The target is an LCCL domain-containing protein from Rhodobacterales.

Target sequence: MQQTTKSWLATGLCLGVLSIATSGDALASDLPDCPIQFAARGDAEPFSTEPFDCHCTAEARNLRGGYAYGSGPYDGISNICMVALHAGATGKDGGDVHVIPGPGLESYTGTLANGVFSADWEWPSQFGAFDVVPYPGN

Starting nanobody, numbered sequentially along the chain: QVQLVESGGGLVQVGGSLRLSCVVSGSDFENSVVGWYRQAPGKRREMVADILSVGKPFYAGSVKGRFTISRDNAKKTSYLQMNNVKPEDTGVYYCRLQGLRLYWGQGTQVTVSS

In silico complex, binder last:
Amino acid sequence: MQQTTKSWLATGLCLGVLSIATSGDALASDLPDCPIQFAARGDAEPFSTEPFDCHCTAEARNLRGGYAYGSGPYDGISNICMVALHAGATGKDGGDVHVIPGPGLESYTGTLANGVFSADWEWPSQFGAFDVVPYPGN
Amino acid sequence: QVQLVESGGGLVQVGGSLRLSCVVSGSDFENSVVGWYRQAPGKRREMVADILSVGKPFYAGSVKGRFTISRDNAKKTSYLQMNNVKPEDTGVYYCRLQGLRLYWGQGTQVTVSS
Repeated sequence: MQQTTKSWLATGLCLGVLSIATSGDALASDLPDCPIQFAARGDAEPFSTEPFDCHCTAEARNLRGGYAYGSGPYDGISNICMVALHAGATGKDGGDVHVIPGPGLESYTGTLANGVFSADWEWPSQFGAFDVVPYPGN
Repeated sequence: QVQLVESGGGLVQVGGSLRLSCVVSGSDFENSVVGWYRQAPGKRREMVADILSVGKPFYAGSVKGRFTISRDNAKKTSYLQMNNVKPEDTGVYYCRLQGLRLYWGQGTQVTVSS
């Protein structure tokens, strides 16, 4: 019988060896970590318009100030994982997300959502825009 | 009170170099995006360069390879190194800071002469 990939311990006969202590690692997400800011992903500009998937942590949400700009869509200088919380794609502990690029707006209006204040951005975006939704594989 | 003070503008010959500085006080500089924007007479203010809080720079196509933006978080200062300047680089150069709010400096004049 094929075991699911979730079974980390074989019983038994490993017998006291290393005890199997390899239990393995507590698994993190299989997805790569999100870039801190949407506009910082990769070196290229103009930015790719392809959606992508990544993993947010609570720590990532606060890196470099953790600012979000807008209320959907968000300006490309926004911290992706703070946007994830603001948009309701994750809770405070983070999680896997699906990031959807879009064209930049002439301006953005901040709001309070999910316990997060996002800021206004009153200049035409040169960094594109994006939305964040929960990763569909969860 | 947030203040942005530009300096380093002046007259420069075509092909020459100039370095602009923007000193910021009263803000969360290290977590903000810093930029340089310019306005020639009769034209709209345009982006020249931005540098993200993570240090990634962005440039207008007309200045790529000639201008370099940098930041020194300890001094709360951004620099714009302008090399191989051209007549079309003439204008007032403004420092811009975007954290929770958007702030502009008062500008410094750059004039490129032959």

Every structure and every effect on binding here is a computed prediction, not a measurement.

Trial 1. Would V33L+Q98R+G99L hurt how this binder sticks to the target?

Prediction: No, it should help, and this variant becomes the parent. In CDR1, Leu33 keeps valine's contact with target Ile77 and also reaches Phe127. In CDR3, Arg98 rests on target Trp121 as glutamine did, adding packing against Ile77 and a salt bridge to Asp75. Leu99 retains glycine's backbone hydrogen bond to target Tyr69 and lays a side chain against Tyr67. The added contacts probably outweigh some packing lost elsewhere, though no single edit can be credited.

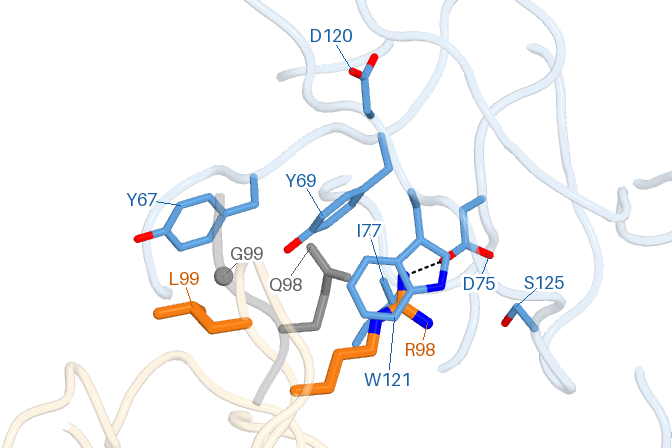
Q98R and G99L near target Tyr67, Asp75 and Trp121, with old side chains gray, new ones orange and target residues blue. Here and below, any dashes link polar atoms that lie close in one sampled model; the text follows the consensus of the predictions, so the two can differ.

Trial 2. Is binding lost with Y59K+R98V+L100V?

Prediction: Yes, binding declines. Val98 packs against target Tyr69 and Trp121 but gives up arginine's contacts with Asp75 and Ile77. Next along CDR3, Val100 only grazes the target Tyr67 that leucine leaned on. In CDR2, Tyr59 hardly met the target and Lys59 finds no lasting partner, so the shortened CDR3 side chains are the likelier cause.

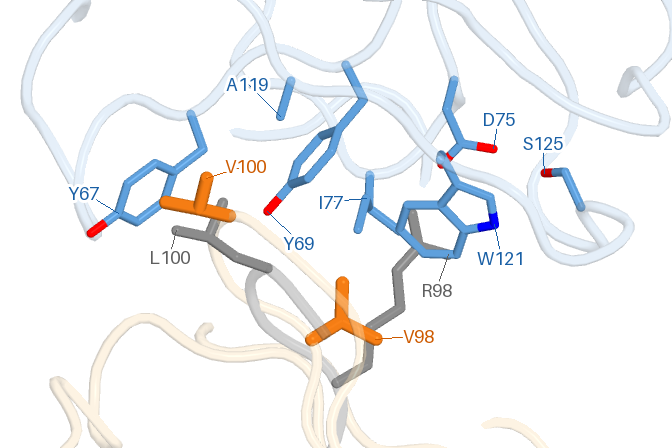
R98V and L100V near target Tyr67, Tyr69, Asp75 and Trp121.

Trial 3. Suppose E30R+F58I+L100F is introduced. What happens to binding?

Prediction: Binding decreases sharply. Arg30 in CDR1 puts a positive charge near target Arg64, where repulsion is plausible. In CDR2, Ile58 keeps target Phe127 and meets Phe47, but loses phenylalanine's packing on Ala39 and Glu45. Phe100 lies against target Tyr67, as leucine did. The charge and the lost ring are both suspects, but the trial cannot separate the edits.

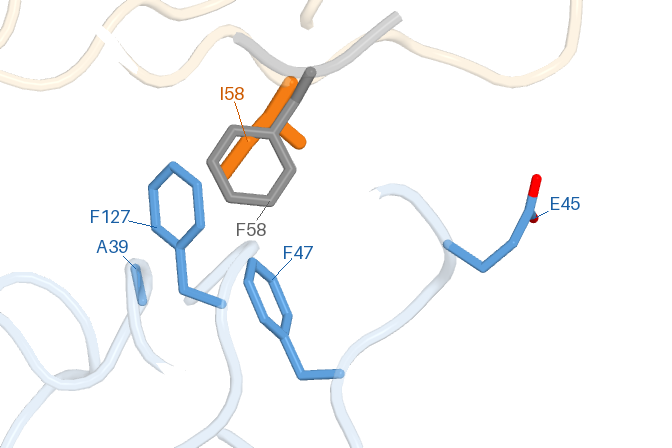
F58I among target Ala39, Glu45, Phe47 and Phe127.

Trial 4. What is the binding consequence of S53T+V54R+R98Q?

Prediction: Decline. It is a large one, and the variant has no reliable modelled pose. In the parent's CDR2, Ser53 hydrogen-bonds to target Gln37 and Val54 touches Ile36. Arg54 would bring bulk and charge to that nonpolar contact, while Gln98 cannot form a salt bridge. The starting design had a pose with Gln98, so that reversion is unlikely to be the whole explanation.

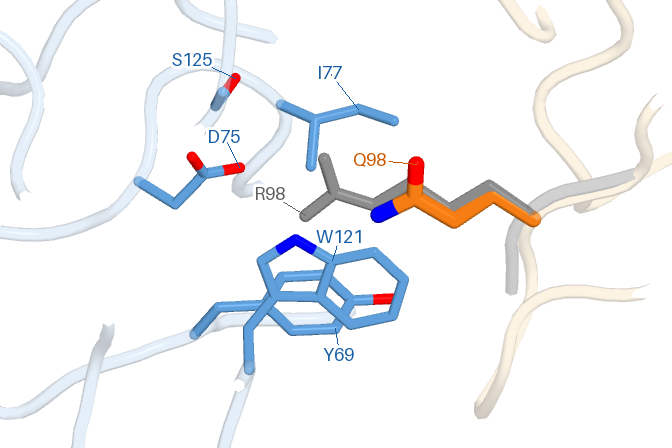
R98Q laid onto the parent's pose, near target Asp75, Ile77 and Trp121.

Trial 5. Would S53L+R98V+L100W weaken the binder's hold?

Prediction: Yes, it is expected to hurt badly, leaving no dependable pose. Leu53 lacks a hydroxyl to offer target Gln37, Val98 removes the charge that paired with Asp75, and Trp100 puts a much larger group beside Tyr67. Val98 still allowed a pose in trial 2, which suggests that the other edits contribute.

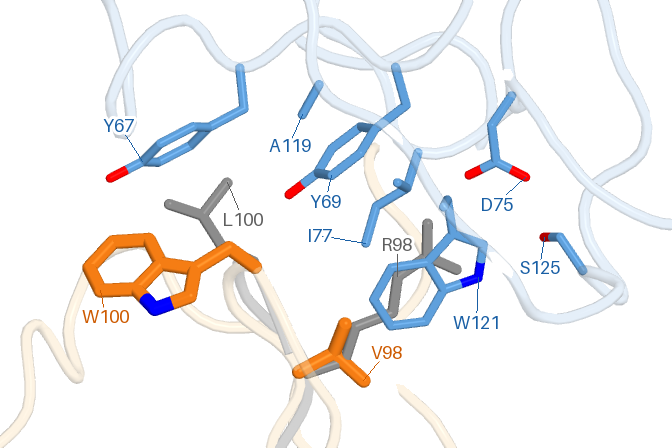
R98V and L100W laid onto the parent's pose, near target Tyr67, Asp75 and Trp121.

Trial 6. Does E30H+S53E+F58H cost binding?

Prediction: Yes, binding declines steeply. His30, like glutamate, only brushes target Arg64. Glu53 loses serine's hydrogen bond to target Gln37 and gains nothing steady. His58 hydrogen-bonds to target Glu45 and keeps Phe127, but binder Lys56 loses its hold on Ala40 and the backbone of Arg41 and Gly42. A loosened CDR2 may outweigh the new contacts at target Glu45 and Trp123.

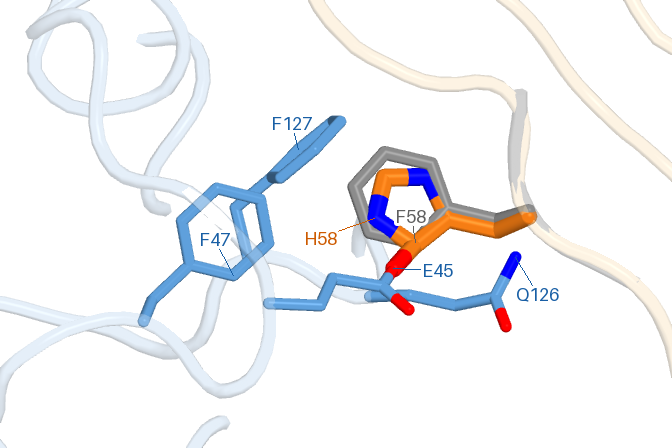
F58H near target Glu45, Gln126 and Phe127, with the old binder laid onto the new pose.

Trial 7. What happens to binding if V54T is introduced?

Prediction: Binding decreases. Threonine has valine's shape with a hydroxyl in place of a methyl. The packing on target Ile36 disappears, and Thr54 merely skims Arg64. Binder Arg98 also loses target Asp75 and Ile77, although the framework gains packing on Trp123. This single edit suggests that position 54 prefers a nonpolar side chain.

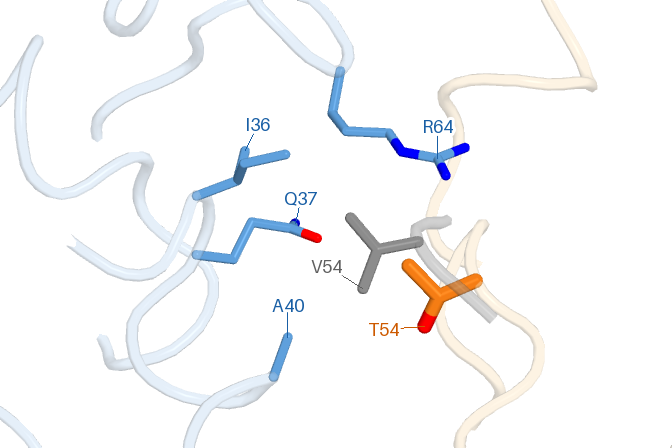
V54T near target Ile36, Gln37, Ala40 and Arg64.

Trial 8. What verdict describes the effect of L33I on binding?

Prediction: Decline. The drop is large, although the two residues are isomers. Ile33 keeps target Ile77 but misses Phe127, as the original valine did. Both branch next to the backbone, whereas leucine branches farther out, which probably lets it span the two target side chains.

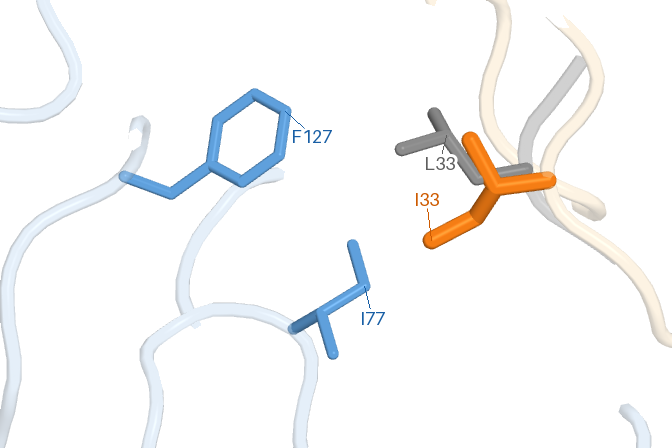
L33I beside target Ile77 and Phe127.

Trial 9. Would D50Y harm binding?

Prediction: Yes, it should hurt severely, and no pose can be trusted. Asp50 in CDR2 makes only glancing contact with target Gln126 and Phe127. Tyrosine may be too bulky here, or the aspartate may support the binder's own structure. Light contact does not mean a position is free to change.

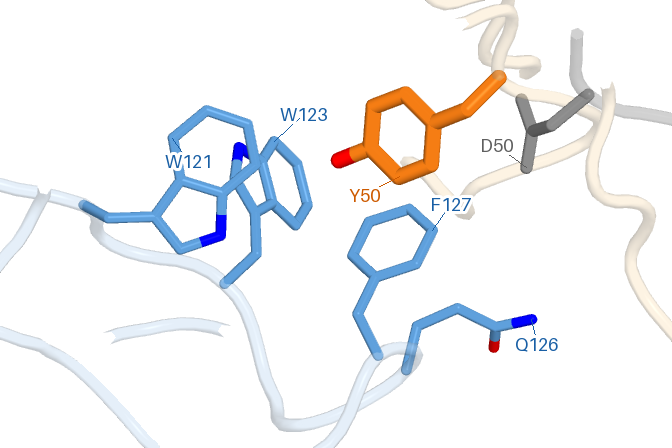
D50Y near target Trp121, Trp123, Gln126 and Phe127.

Trial 10. Is binding lost with D28Y+L33A+S53A?

Prediction: Yes, binding falls steeply, with no credible pose. All the replaced side chains had target partners: Asp28 in CDR1 hydrogen-bonded to Tyr67, Leu33 covered Ile77 and Phe127, and Ser53 hydrogen-bonded to Gln37. Alanine is too short to cover that hydrophobic patch and has no hydroxyl. Given trial 8, losing Leu33 is a likely contributor.

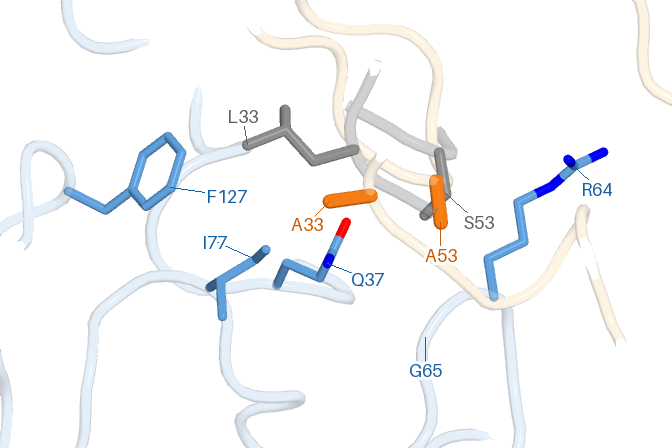
S53A and L33A near target Gln37, Ile77 and Phe127.

Trial 11. Suppose E30D+V54I+L102E is introduced. How does binding respond?

Prediction: Binding increases, and this variant becomes the parent. The edited residues do not explain why. Asp30 has no stable target contact, Ile54 trades Ile36 for light touches on Ala40 and Arg64, and Glu102 in CDR3 gives up leucine's packing on Trp121 and Trp123.

The gain may lie elsewhere: binder Leu33 now reaches target Trp121, and framework Tyr37 and Arg45 settle against Trp123. Binder Arg98 loses target Asp75 and Ile77, so that salt bridge appears dispensable.

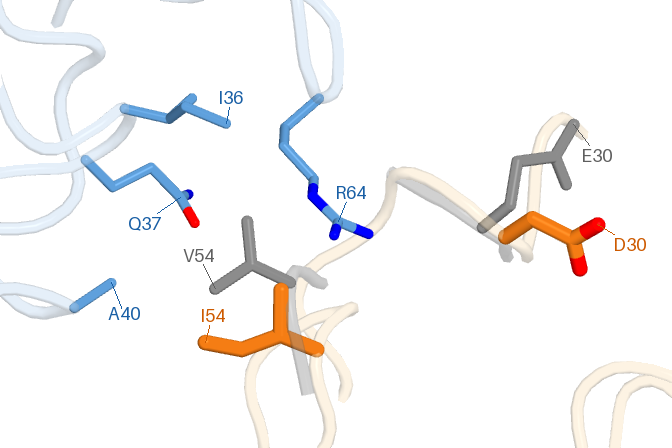
V54I and E30D near target Ile36, Ala40 and Arg64.

Trial 12. What does L100E do to binding?

Prediction: Decline. Leu100 sits against target Tyr67 and Ala119, and Glu100 keeps only Tyr67. A carboxylate is probably a poor match for this largely nonpolar patch, where it finds no charged partner.

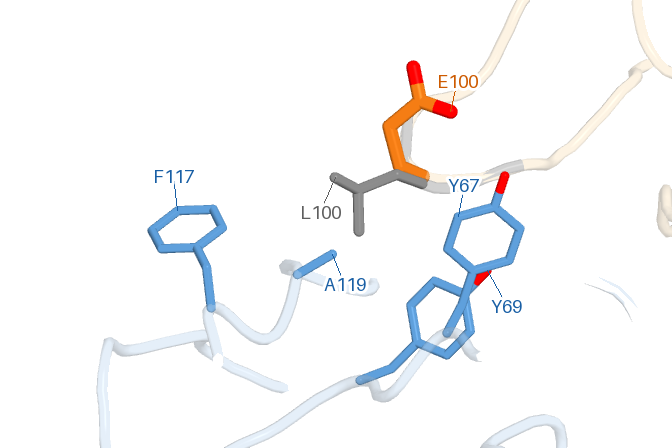
L100E near target Tyr67, Tyr69, Phe117 and Ala119.

Trial 13. Would S53T+P57V+L99F hurt binding?

Prediction: Yes, greatly, and the modelled pose becomes unreliable. In this parent, Ser53 only grazes the target and Pro57 has no steady contact, though proline may help shape CDR2. Leu99 packs against target Tyr67 and bonds through its backbone to Tyr69, an arrangement that a rigid ring might disturb. Any of the edits could be responsible.

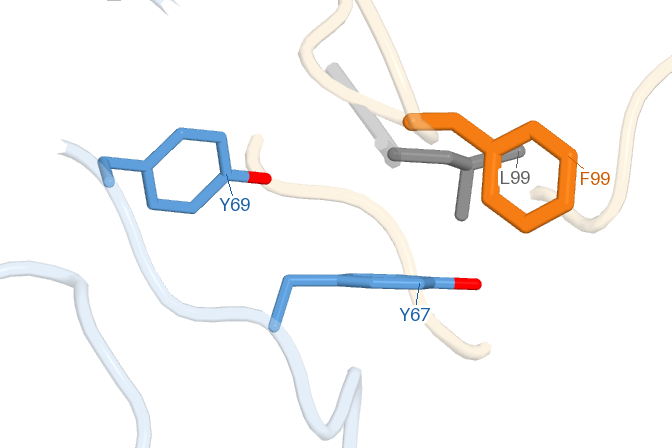
L99F beside target Tyr67 and Tyr69.

Trial 14. Is binding lost with L100F?

Prediction: No, it is gained, and this variant becomes the parent. Phe100 keeps leucine's contacts with target Tyr67 and Ala119 and extends to Phe117 and Ser118. Its broad, flat ring probably covers this patch more fully. The same edit appeared in trial 3, so that decline likely came from its companions or from the different parent.

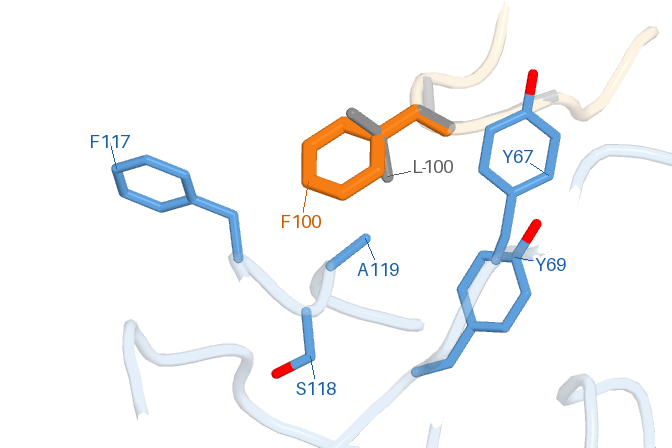
L100F among target Tyr67, Phe117, Ser118 and Ala119.

Trial 15. What happens to binding with L33F+R96Y+F100L?

Prediction: Binding decreases greatly, and no convincing pose remains. Phe33 puts a larger ring where leucine fits among target Ile77, Trp121 and Phe127. Tyr96 replaces a CDR3 arginine that lies against Trp121, and Leu100 undoes the previous gain. Earlier parents held a pose with Leu100, so crowding at position 33 or 96 is a plausible further cause.

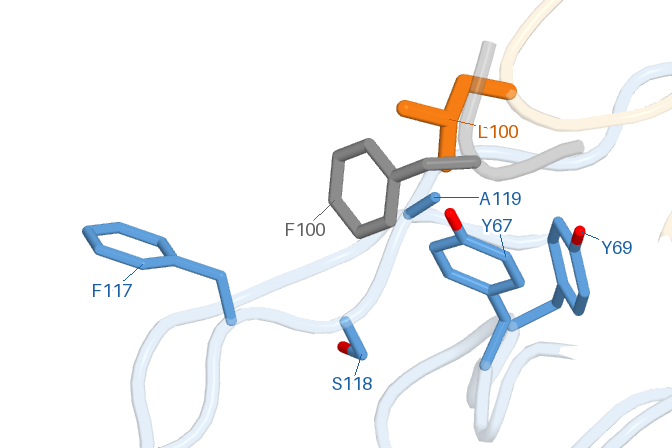
F100L near target Tyr67, Phe117, Ser118 and Ala119.

Trial 16. What is the binding consequence of F58W?

Prediction: Decline. The loss is large. Trp58 keeps target Phe47 and Phe127 but exchanges Glu45 for Gln126, a modest change that does not account for the size of the drop. The larger ring may simply fit less well than phenylalanine.

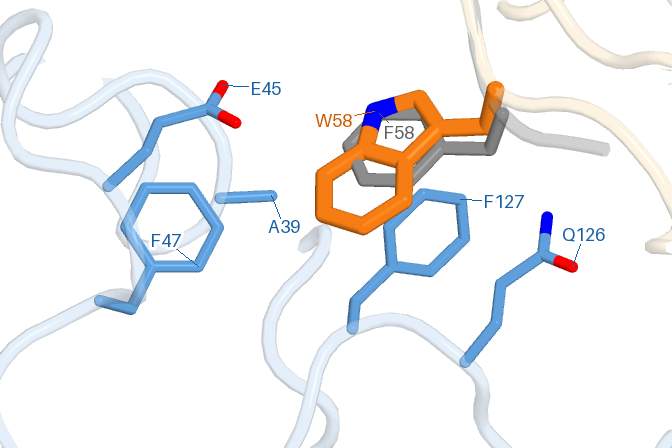
F58W among target Glu45, Phe47, Gln126 and Phe127.

The best design overall comes from trial 14 and carries E30D+V33L+V54I+Q98R+G99L+L100F+L102E. It is predicted to bind far better than the start, with a confidently modelled interface.

Final sequence: QVQLVESGGGLVQVGGSLRLSCVVSGSDFDNSLVGWYRQAPGKRREMVADILSIGKPFYAGSVKGRFTISRDNAKKTSYLQMNNVKPEDTGVYYCRLRLFREYWGQGTQVTVSS

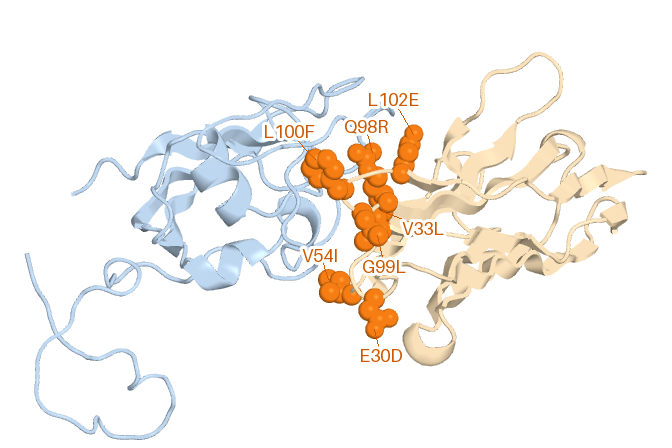
The whole final complex, with the target pale blue, the binder pale orange and side chains that differ from the start as orange spheres.

The predictions favor well-fitted hydrophobic side chains against this target's aromatic-rich loops. Single edits give the clearest support for three binder positions: leucine at 33, against target Ile77, Trp121 and Phe127; phenylalanine at 58, against Glu45, Phe47 and Phe127; and phenylalanine at 100, against Tyr67 and Phe117 through Ala119. Position 54 appears to suit valine or isoleucine.

The final model also relies on residues never tested alone. Binder Leu99 packs on target Tyr67 and makes a backbone hydrogen bond to Tyr69. Binder Arg98 lies against target Tyr69 and Trp121, bonds to the Asp120 backbone and now pairs with Glu122. Binder Lys56 hydrogen-bonds to the target backbone at Ala39, Arg41 and Asp43, while framework Tyr37, Arg45 and Trp104 gather around target Trp123.

The predictions argue against isoleucine at binder position 33, tyrosine at 50, threonine at 54, tryptophan at 58 and glutamate at 100. Positive charge near target Arg64 and replacement of binder Ser53 also call for caution, though both were tried only alongside other edits.